# Editing a nanobody against an Algibacter DUF5011 protein

Our target is a DUF5011 domain-containing protein from Algibacter.

Target sequence: SDAAGNAATQVVRTVNVIPDTTAPVITLNGNATIDLNVGDTYTEQGATATDNIDGDLTASIVIGGVVDTNIGGTYLVTYDVSDAAGNAATQVVRTVNVIPDTTAPVIT

Starting nanobody, numbered sequentially along the chain: QVQLVESGGGLVQAGGSLRLSCTASGYDGSFKEMAWYRQAPGKERELVAAITKGGITGYADSVKGRFTISRDNTKNTVSLQMDSLKPEDTAVYYCNAWGHDPSTGRTYPFWGQGTQVTVSS

The predicted pose of the binder on its target:
């Protein structure tokens, strides 16, 4: 969360530190929510990242989490990156729903 | 060295409740994602629930509505409230946390040793 330089709020405060406070921004490739049926293949579409100071940080994105397409449920894939100054991007999350694809017929 | 320690497992009758807890030590910062997995005899380990550092959660369909994951980022603790337990929930439950390996800087899934949950009929 954001606490940098803070509260430099209107009241008397001398803050002599001028940090690079611009964090990189992560943008997903593809949809933030993906629905798959059990047995489908999950293909990681990746993300991009940019920073005002460090430029393109896409190769530095760290992807976490596991998607098991054989078991129904909601899986979370996380995307994180920090710039050279250590400013962390707001974490981005892709939600992958693996949906059972069969409803057994009712037999009467 | 990063250690994940589970607690709260045990024997419970069907319909009962347990609360699992896992506390990490030896890690600087917040984990990217924390999770509970389980492995029943003769089956592969499967995800039960996961939670991001921002509080977004995901659940296996088999536990939705019955289990609730939560985490405390300041203590690096993740918990699993398990209600309405069924014999099918019998398994070893493992704490998992995704972070970076401080020696390499690469993303690494840390695992606990597991705690047994047994649900009797």
């Amino acid at each position: 969360s954001d606490a940098a330089g803070n509260a430099a709020t209107q009241v008397v405060r001398t803050v002599n530190v001028i940090p690079d406070t611009t964090a990189p921004v992560i943008t997903l490739n593809g949809n933030a929510t993906i629905d798959l049926n059990v047995g489908d293949t999950y293909t990681e579409q990746g993300a991009t990242a940019t920073d005002n100071i460090d430029g393109d940080l896409t190769a530095s994105i760290v992807i976490g989490g596991v998607v098991d397409t054989n078991i129904g449920g909601t899986y979370l894939v996380t995307y994180d990156v920090s710039d050279a100054a250590g400013n962390a991007a707001t974490q981005v999350v892709r939600t992958v729903n693996v949906i059972p694809d069969t409803t057994a017929p009712v037999i009467t | 060295q990063v250690q994940l320690v589970e607690s709260g497992g045990g024997l419970v009758q069907a319909g009962g409740s347990l609360r699992l807890s896992c506390t990490a030590s030896g890690y600087d910062g917040s984990f990217k994602e924390m999770a509970w997995y389980r492995q029943a005899p003769g089956k592969e380990r499967e995800l039960v629930a996961a939670i991001t550092k921002g509080g977004i959660t995901g659940y296996a369909d088999s536990v939705k509505g019955r289990f609730t994951i939560s985490r405390d980022n300041t203590k690096n603790t993740v918990s699993l409230q398990m209600d309405s337990l069924k014999p099918e929930d019998t398994a070893v439950y493992y704490c998992n946390a995704w972070g970076h390996d401080p020696s390499t800087g690469r993303t690494y899934p840390f695992w606990g040793q597991g705690t047994q949950v047994t649900v009797s009929s």

Every structure and outcome here is a prediction, computed and judged at the binding interface, and none has been measured.

## Position 100 in CDR3

Trial 1 makes the edit H100F in the binder's CDR3, where the histidine has no stable contact with the target. The variant ranks lower, so the starting design remains our template, the best design so far. The phenylalanine finds no steady partner either. Elsewhere, binder K32 gains a salt bridge to target D80 and binder D61 meets target P100, so the contacts don't explain the drop.

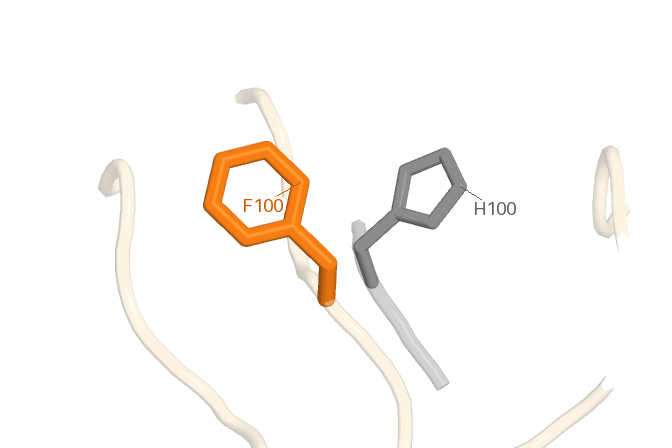
The H100F edit, with no target residue close enough to draw; close-ups show the old side chain in gray, the new in orange and target residues in blue. The close-ups each come from a single predicted structure, whose polar contacts are dashed; the text follows the consensus of the predictions, so the two can differ.

## CDR2 and target residues L76 and Q91

Let's move to CDR2 for trial 2, A50I. The alanine only grazes target L76. This design ranks far lower, and no reliable binding pose emerges. A plausible reading is that the position has room for a methyl group but not for a branched side chain.

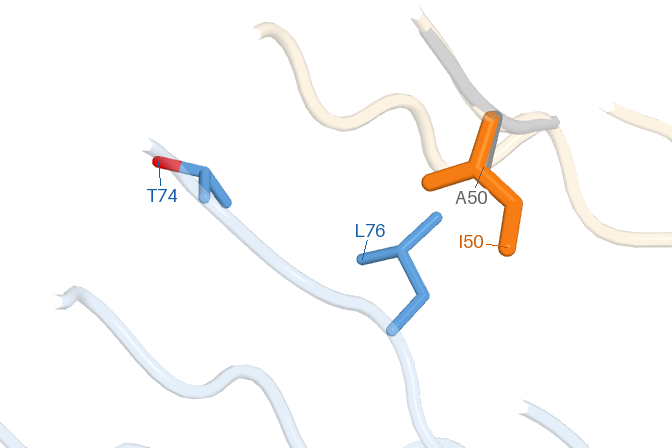
A50I laid onto the template's pose, beside target T74 and L76.

Trial 3 is G54R, at a glycine that brushes target Q91. It ranks far below the template, and the model cannot place it with confidence. Glycine allows backbone angles that other residues resist, so the loop may need that freedom, or simply the space.

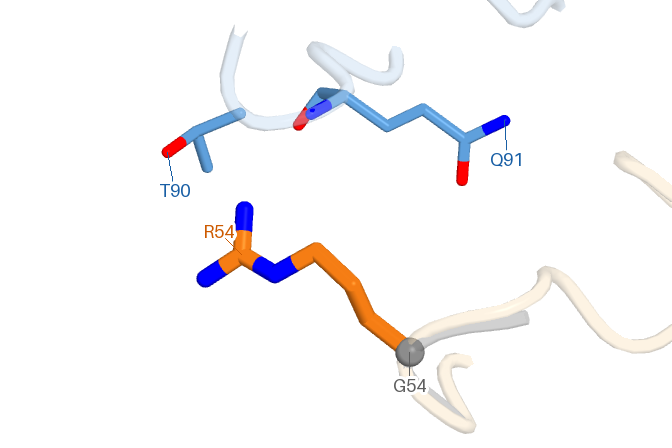
G54R laid onto the template's pose, near target T90 and Q91.

In trial 4, I51N changes an isoleucine with only a marginal contact to target L76. The result ranks far lower, with no dependable pose. This position usually faces a nanobody's core, so a polar replacement may unsettle the base of CDR2.

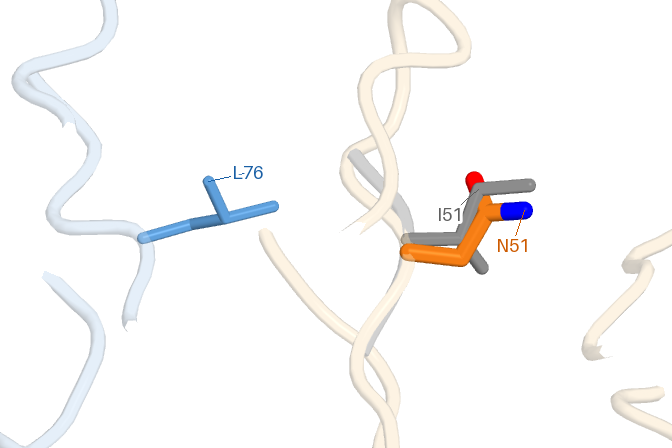
I51N, shown with target L76.

Trial 5, I56V, trims a side chain that rests against target L76 and V93. The ranking is about the same, and we keep the template. Valine holds on to L76 and loses V93, which suggests that this second contact is dispensable here.

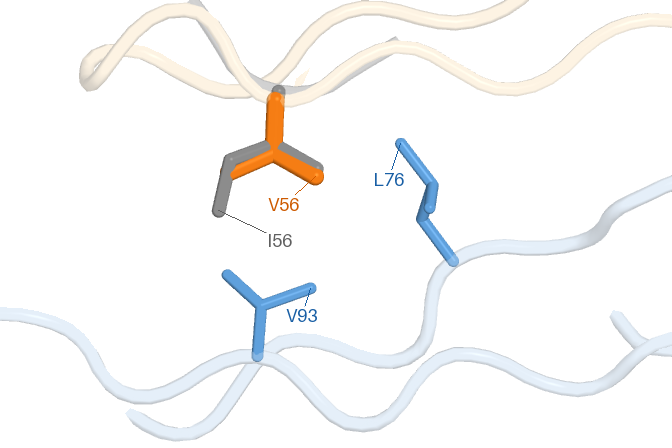
I56V, shown with target L76 and V93.

Trial 6 combines I51D, K53Q and G58S. In the template, I51 skims target L76, K53 forms a salt bridge with D80 and lies against Q91, and G58 just reaches T74 and L76. The combination ranks far lower and yields no convincing pose. We may have buried a charge at 51, and glutamine cannot make the salt bridge at 53, but we can't apportion the blame.

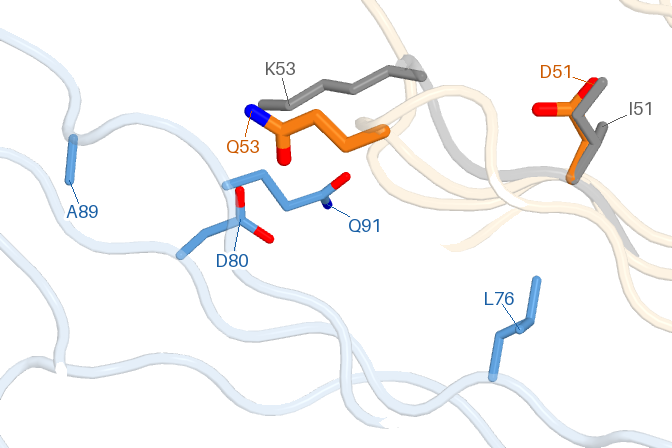
K53Q and I51D laid onto the template's pose, with target L76, D80, A89 and Q91.

## Position 102 in CDR3

Trial 7 makes the edit P102R, at a proline with no lasting target contact. The design ranks higher and becomes the template. Arginine has no lasting contact either, so the interface offers no direct explanation. A change in loop flexibility or charge is one possibility.

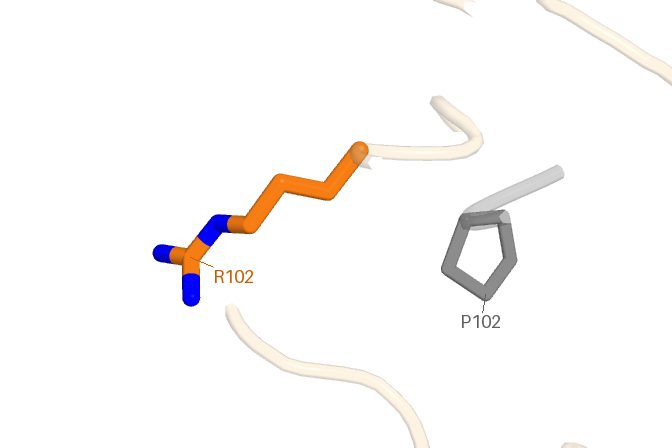
P102R, with the old binder laid onto the new pose and no target residue close enough to draw.

## CDR1 and CDR2 over the target's strands

Now to CDR1 and trial 8, E33L. The glutamate sits against target T78. This one ranks far higher, and we carry it forward. Leucine keeps T78 and adds L76, while binder T52 gives up its own contact with L76. The likely reason is that a hydrophobic side chain suits this uncharged patch better than a carboxylate, which is costly to pull out of water.

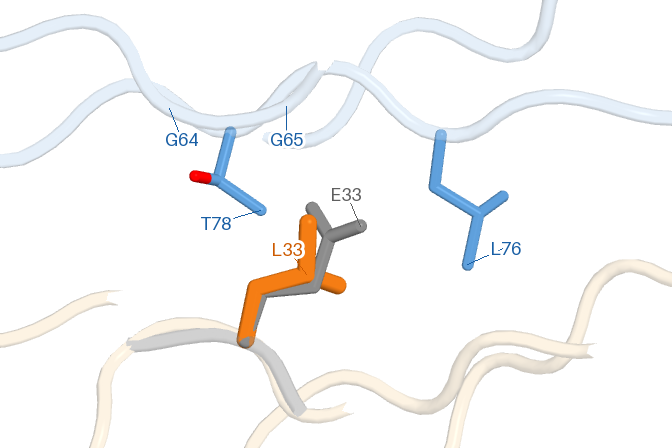
E33L, shown with target G64, G65, L76 and T78.

Trial 9 brings together G54Y, I56F and T57D in CDR2. Beforehand, G54 lightly touches target Q91, I56 covers L76 and V93, and T57 grazes L76. The trio ranks far lower. Y54 now leans on Q91, F56 keeps V93 but loses L76, and D57 still only grazes L76. Losing hydrophobic cover on L76 could matter, as could losing the glycine, but neither is tested alone here.

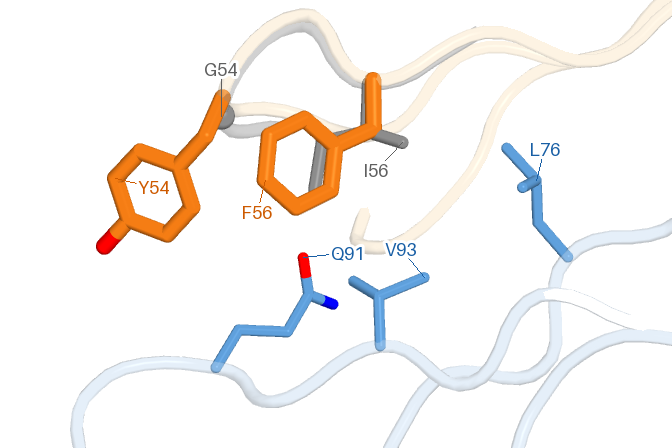
I56F and G54Y, shown with target L76, Q91 and V93.

In trial 10 we have K32N, L33Q and G58I. K32 lies against target D80 and makes a backbone hydrogen bond with Q91, L33 covers L76 and T78, and G58 skims T74 and L76. Together they rank far below the template, with no trustworthy pose. Glutamine returns a polar group to the patch that favored leucine, though the other two edits may also contribute.

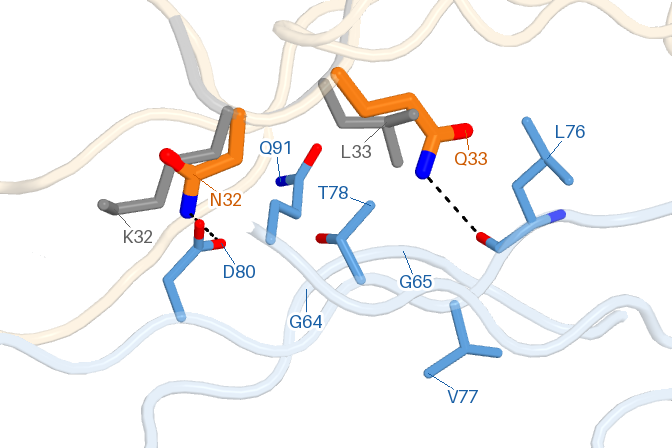
L33Q and K32N, with target residues including L76, T78, D80 and Q91.

## Around target V62 and D80

Trial 11 is G105R, at a CDR3 glycine that just brushes target V62. It ranks about level with the template, which stays. The arginine makes no consistent contact, so it probably sits out in solvent.

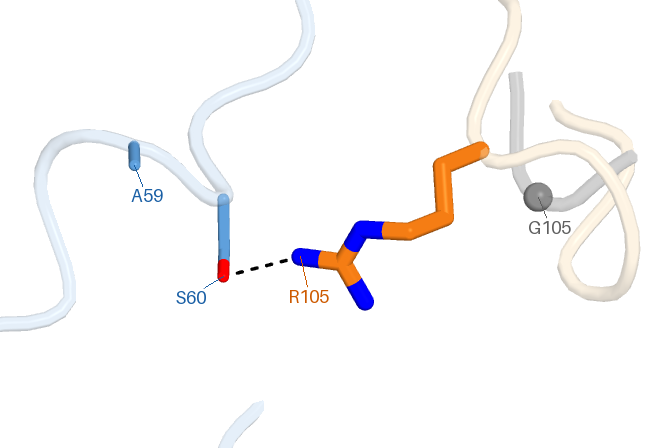
G105R, shown with target A59 and S60.

Trial 12 applies K32P, T52L and G54P. K32 has its contacts with target D80 and Q91, T52 rests on V93, and G54 grazes Q91. The variant ranks far lower, and its placement is unreliable. Two prolines could distort the loop backbones and leucine could crowd V93, but these effects can't be separated.

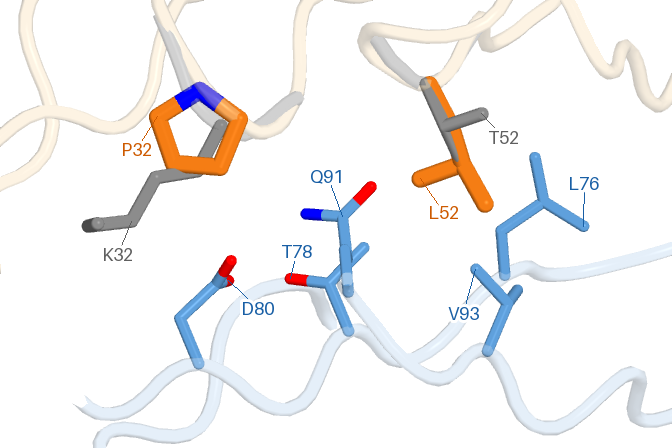
T52L and K32P laid onto the template's pose, with target L76, T78, D80, Q91 and V93.

For trial 13, the edits are Y59F, G105M and T107S. Y59 shares a backbone-to-backbone hydrogen bond with target T74, G105 brushes V62, and T107 sits against V62. The ranking is essentially unchanged, so the template stands. F59 keeps the backbone bond, which needs no tyrosine hydroxyl, and M105 still only brushes V62. S107 trades V62 for a hydrogen bond to the backbone of target I63, and binder E46 loses contact with target I71. Small gains and losses may be cancelling.

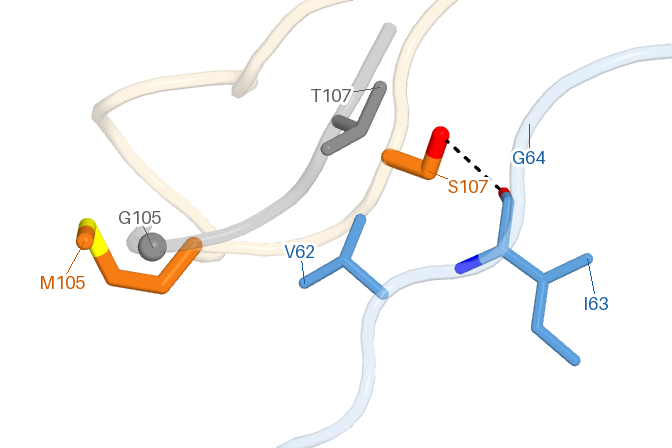
T107S and G105M, shown with target V62, I63 and G64.

Trial 14 combines K32T, H100F and T107L. K32 contacts target D80 and Q91, H100 has no steady partner, and T107 rests on V62. This set ranks higher, and all three edits enter the template. T32 preserves both the D80 contact and the backbone bond, F100 now grazes V62, and L107 nestles against it. More hydrophobic cover for V62 is a reasonable guess, but no single edit earns the credit. Recall that H100F alone ranked lower in an earlier template.

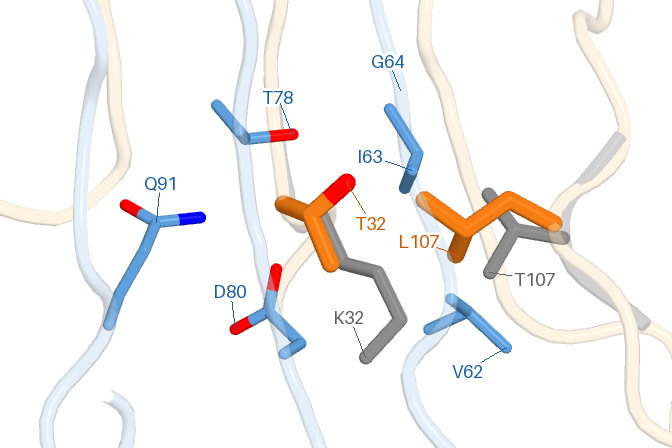
K32T and T107L, with target residues including V62, D80 and Q91.

## Position 58, beside target T74

Trial 15 makes the single edit G58I, where the glycine skims target T74 and L76. It ranks far lower and has no credible pose. Position 58 adjoins the backbone bond between binder Y59 and target T74, so a side chain here may push the two backbones apart.

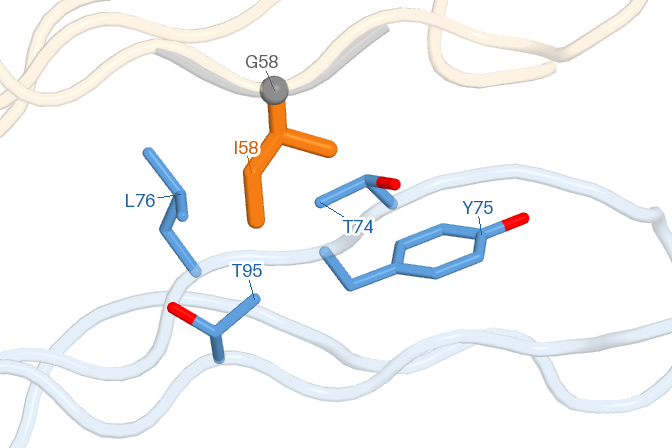
G58I laid onto the template's pose, with target T74, Y75, L76 and T95.

Trial 16, G58L, replaces the same glycine next to target T74 and L76. This also ranks far below the template, without a reliable pose. Moving the branch farther from the backbone doesn't help, which fits a site with very little room.

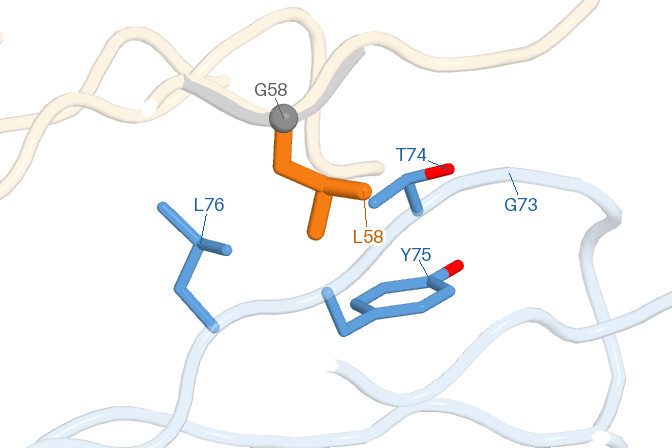
G58L laid onto the template's pose, with target G73, T74, Y75 and L76.

## What this target wants

The best design is the template from trial 14, carrying K32T, E33L, H100F, P102R and T107L. It ranks far higher than the start, and its interface is predicted with confidence.

Final sequence: QVQLVESGGGLVQAGGSLRLSCTASGYDGSFTLMAWYRQAPGKERELVAAITKGGITGYADSVKGRFTISRDNTKNTVSLQMDSLKPEDTAVYYCNAWGFDRSTGRLYPFWGQGTQVTVSS

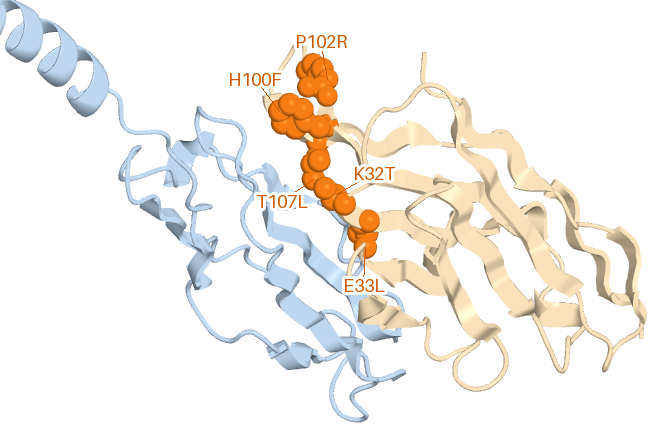
The final complex, with the target in pale blue, the binder in pale orange and the side chains that differ from the start as orange spheres.

So what do the predictions favor? Above all, they favor hydrophobic cover for target L76. Leucine at binder position 33, spanning L76 and T78, gives the largest single-edit gain. Position 56 also covers L76 and accepts isoleucine or valine, while binder T52 rests on target V93. In CDR3, W98 lies over target G64, G65 and V66, and L107 meets V62. From the framework, L47 meets target Y75 and E46 meets I71.

Around these contacts, the modelled interface uses backbone hydrogen bonds from binder positions 32, 59 and 61 to target Q91, T74 and G72, respectively. Position 32 makes its bond as lysine or threonine, and position 59 as tyrosine or phenylalanine. Binder K53 supplies a salt bridge to target D80, though its value is never tested alone. Away from the contacts, arginine is favored over proline at 102, and position 105 is tolerant.

Finally, the predictions argue against bulk at binder positions 50, 54 and 58, and against polar residues at 51. Keep the alanine, the two glycines and the isoleucine: each hardly touches the target, yet every variant that replaces one ranks far lower.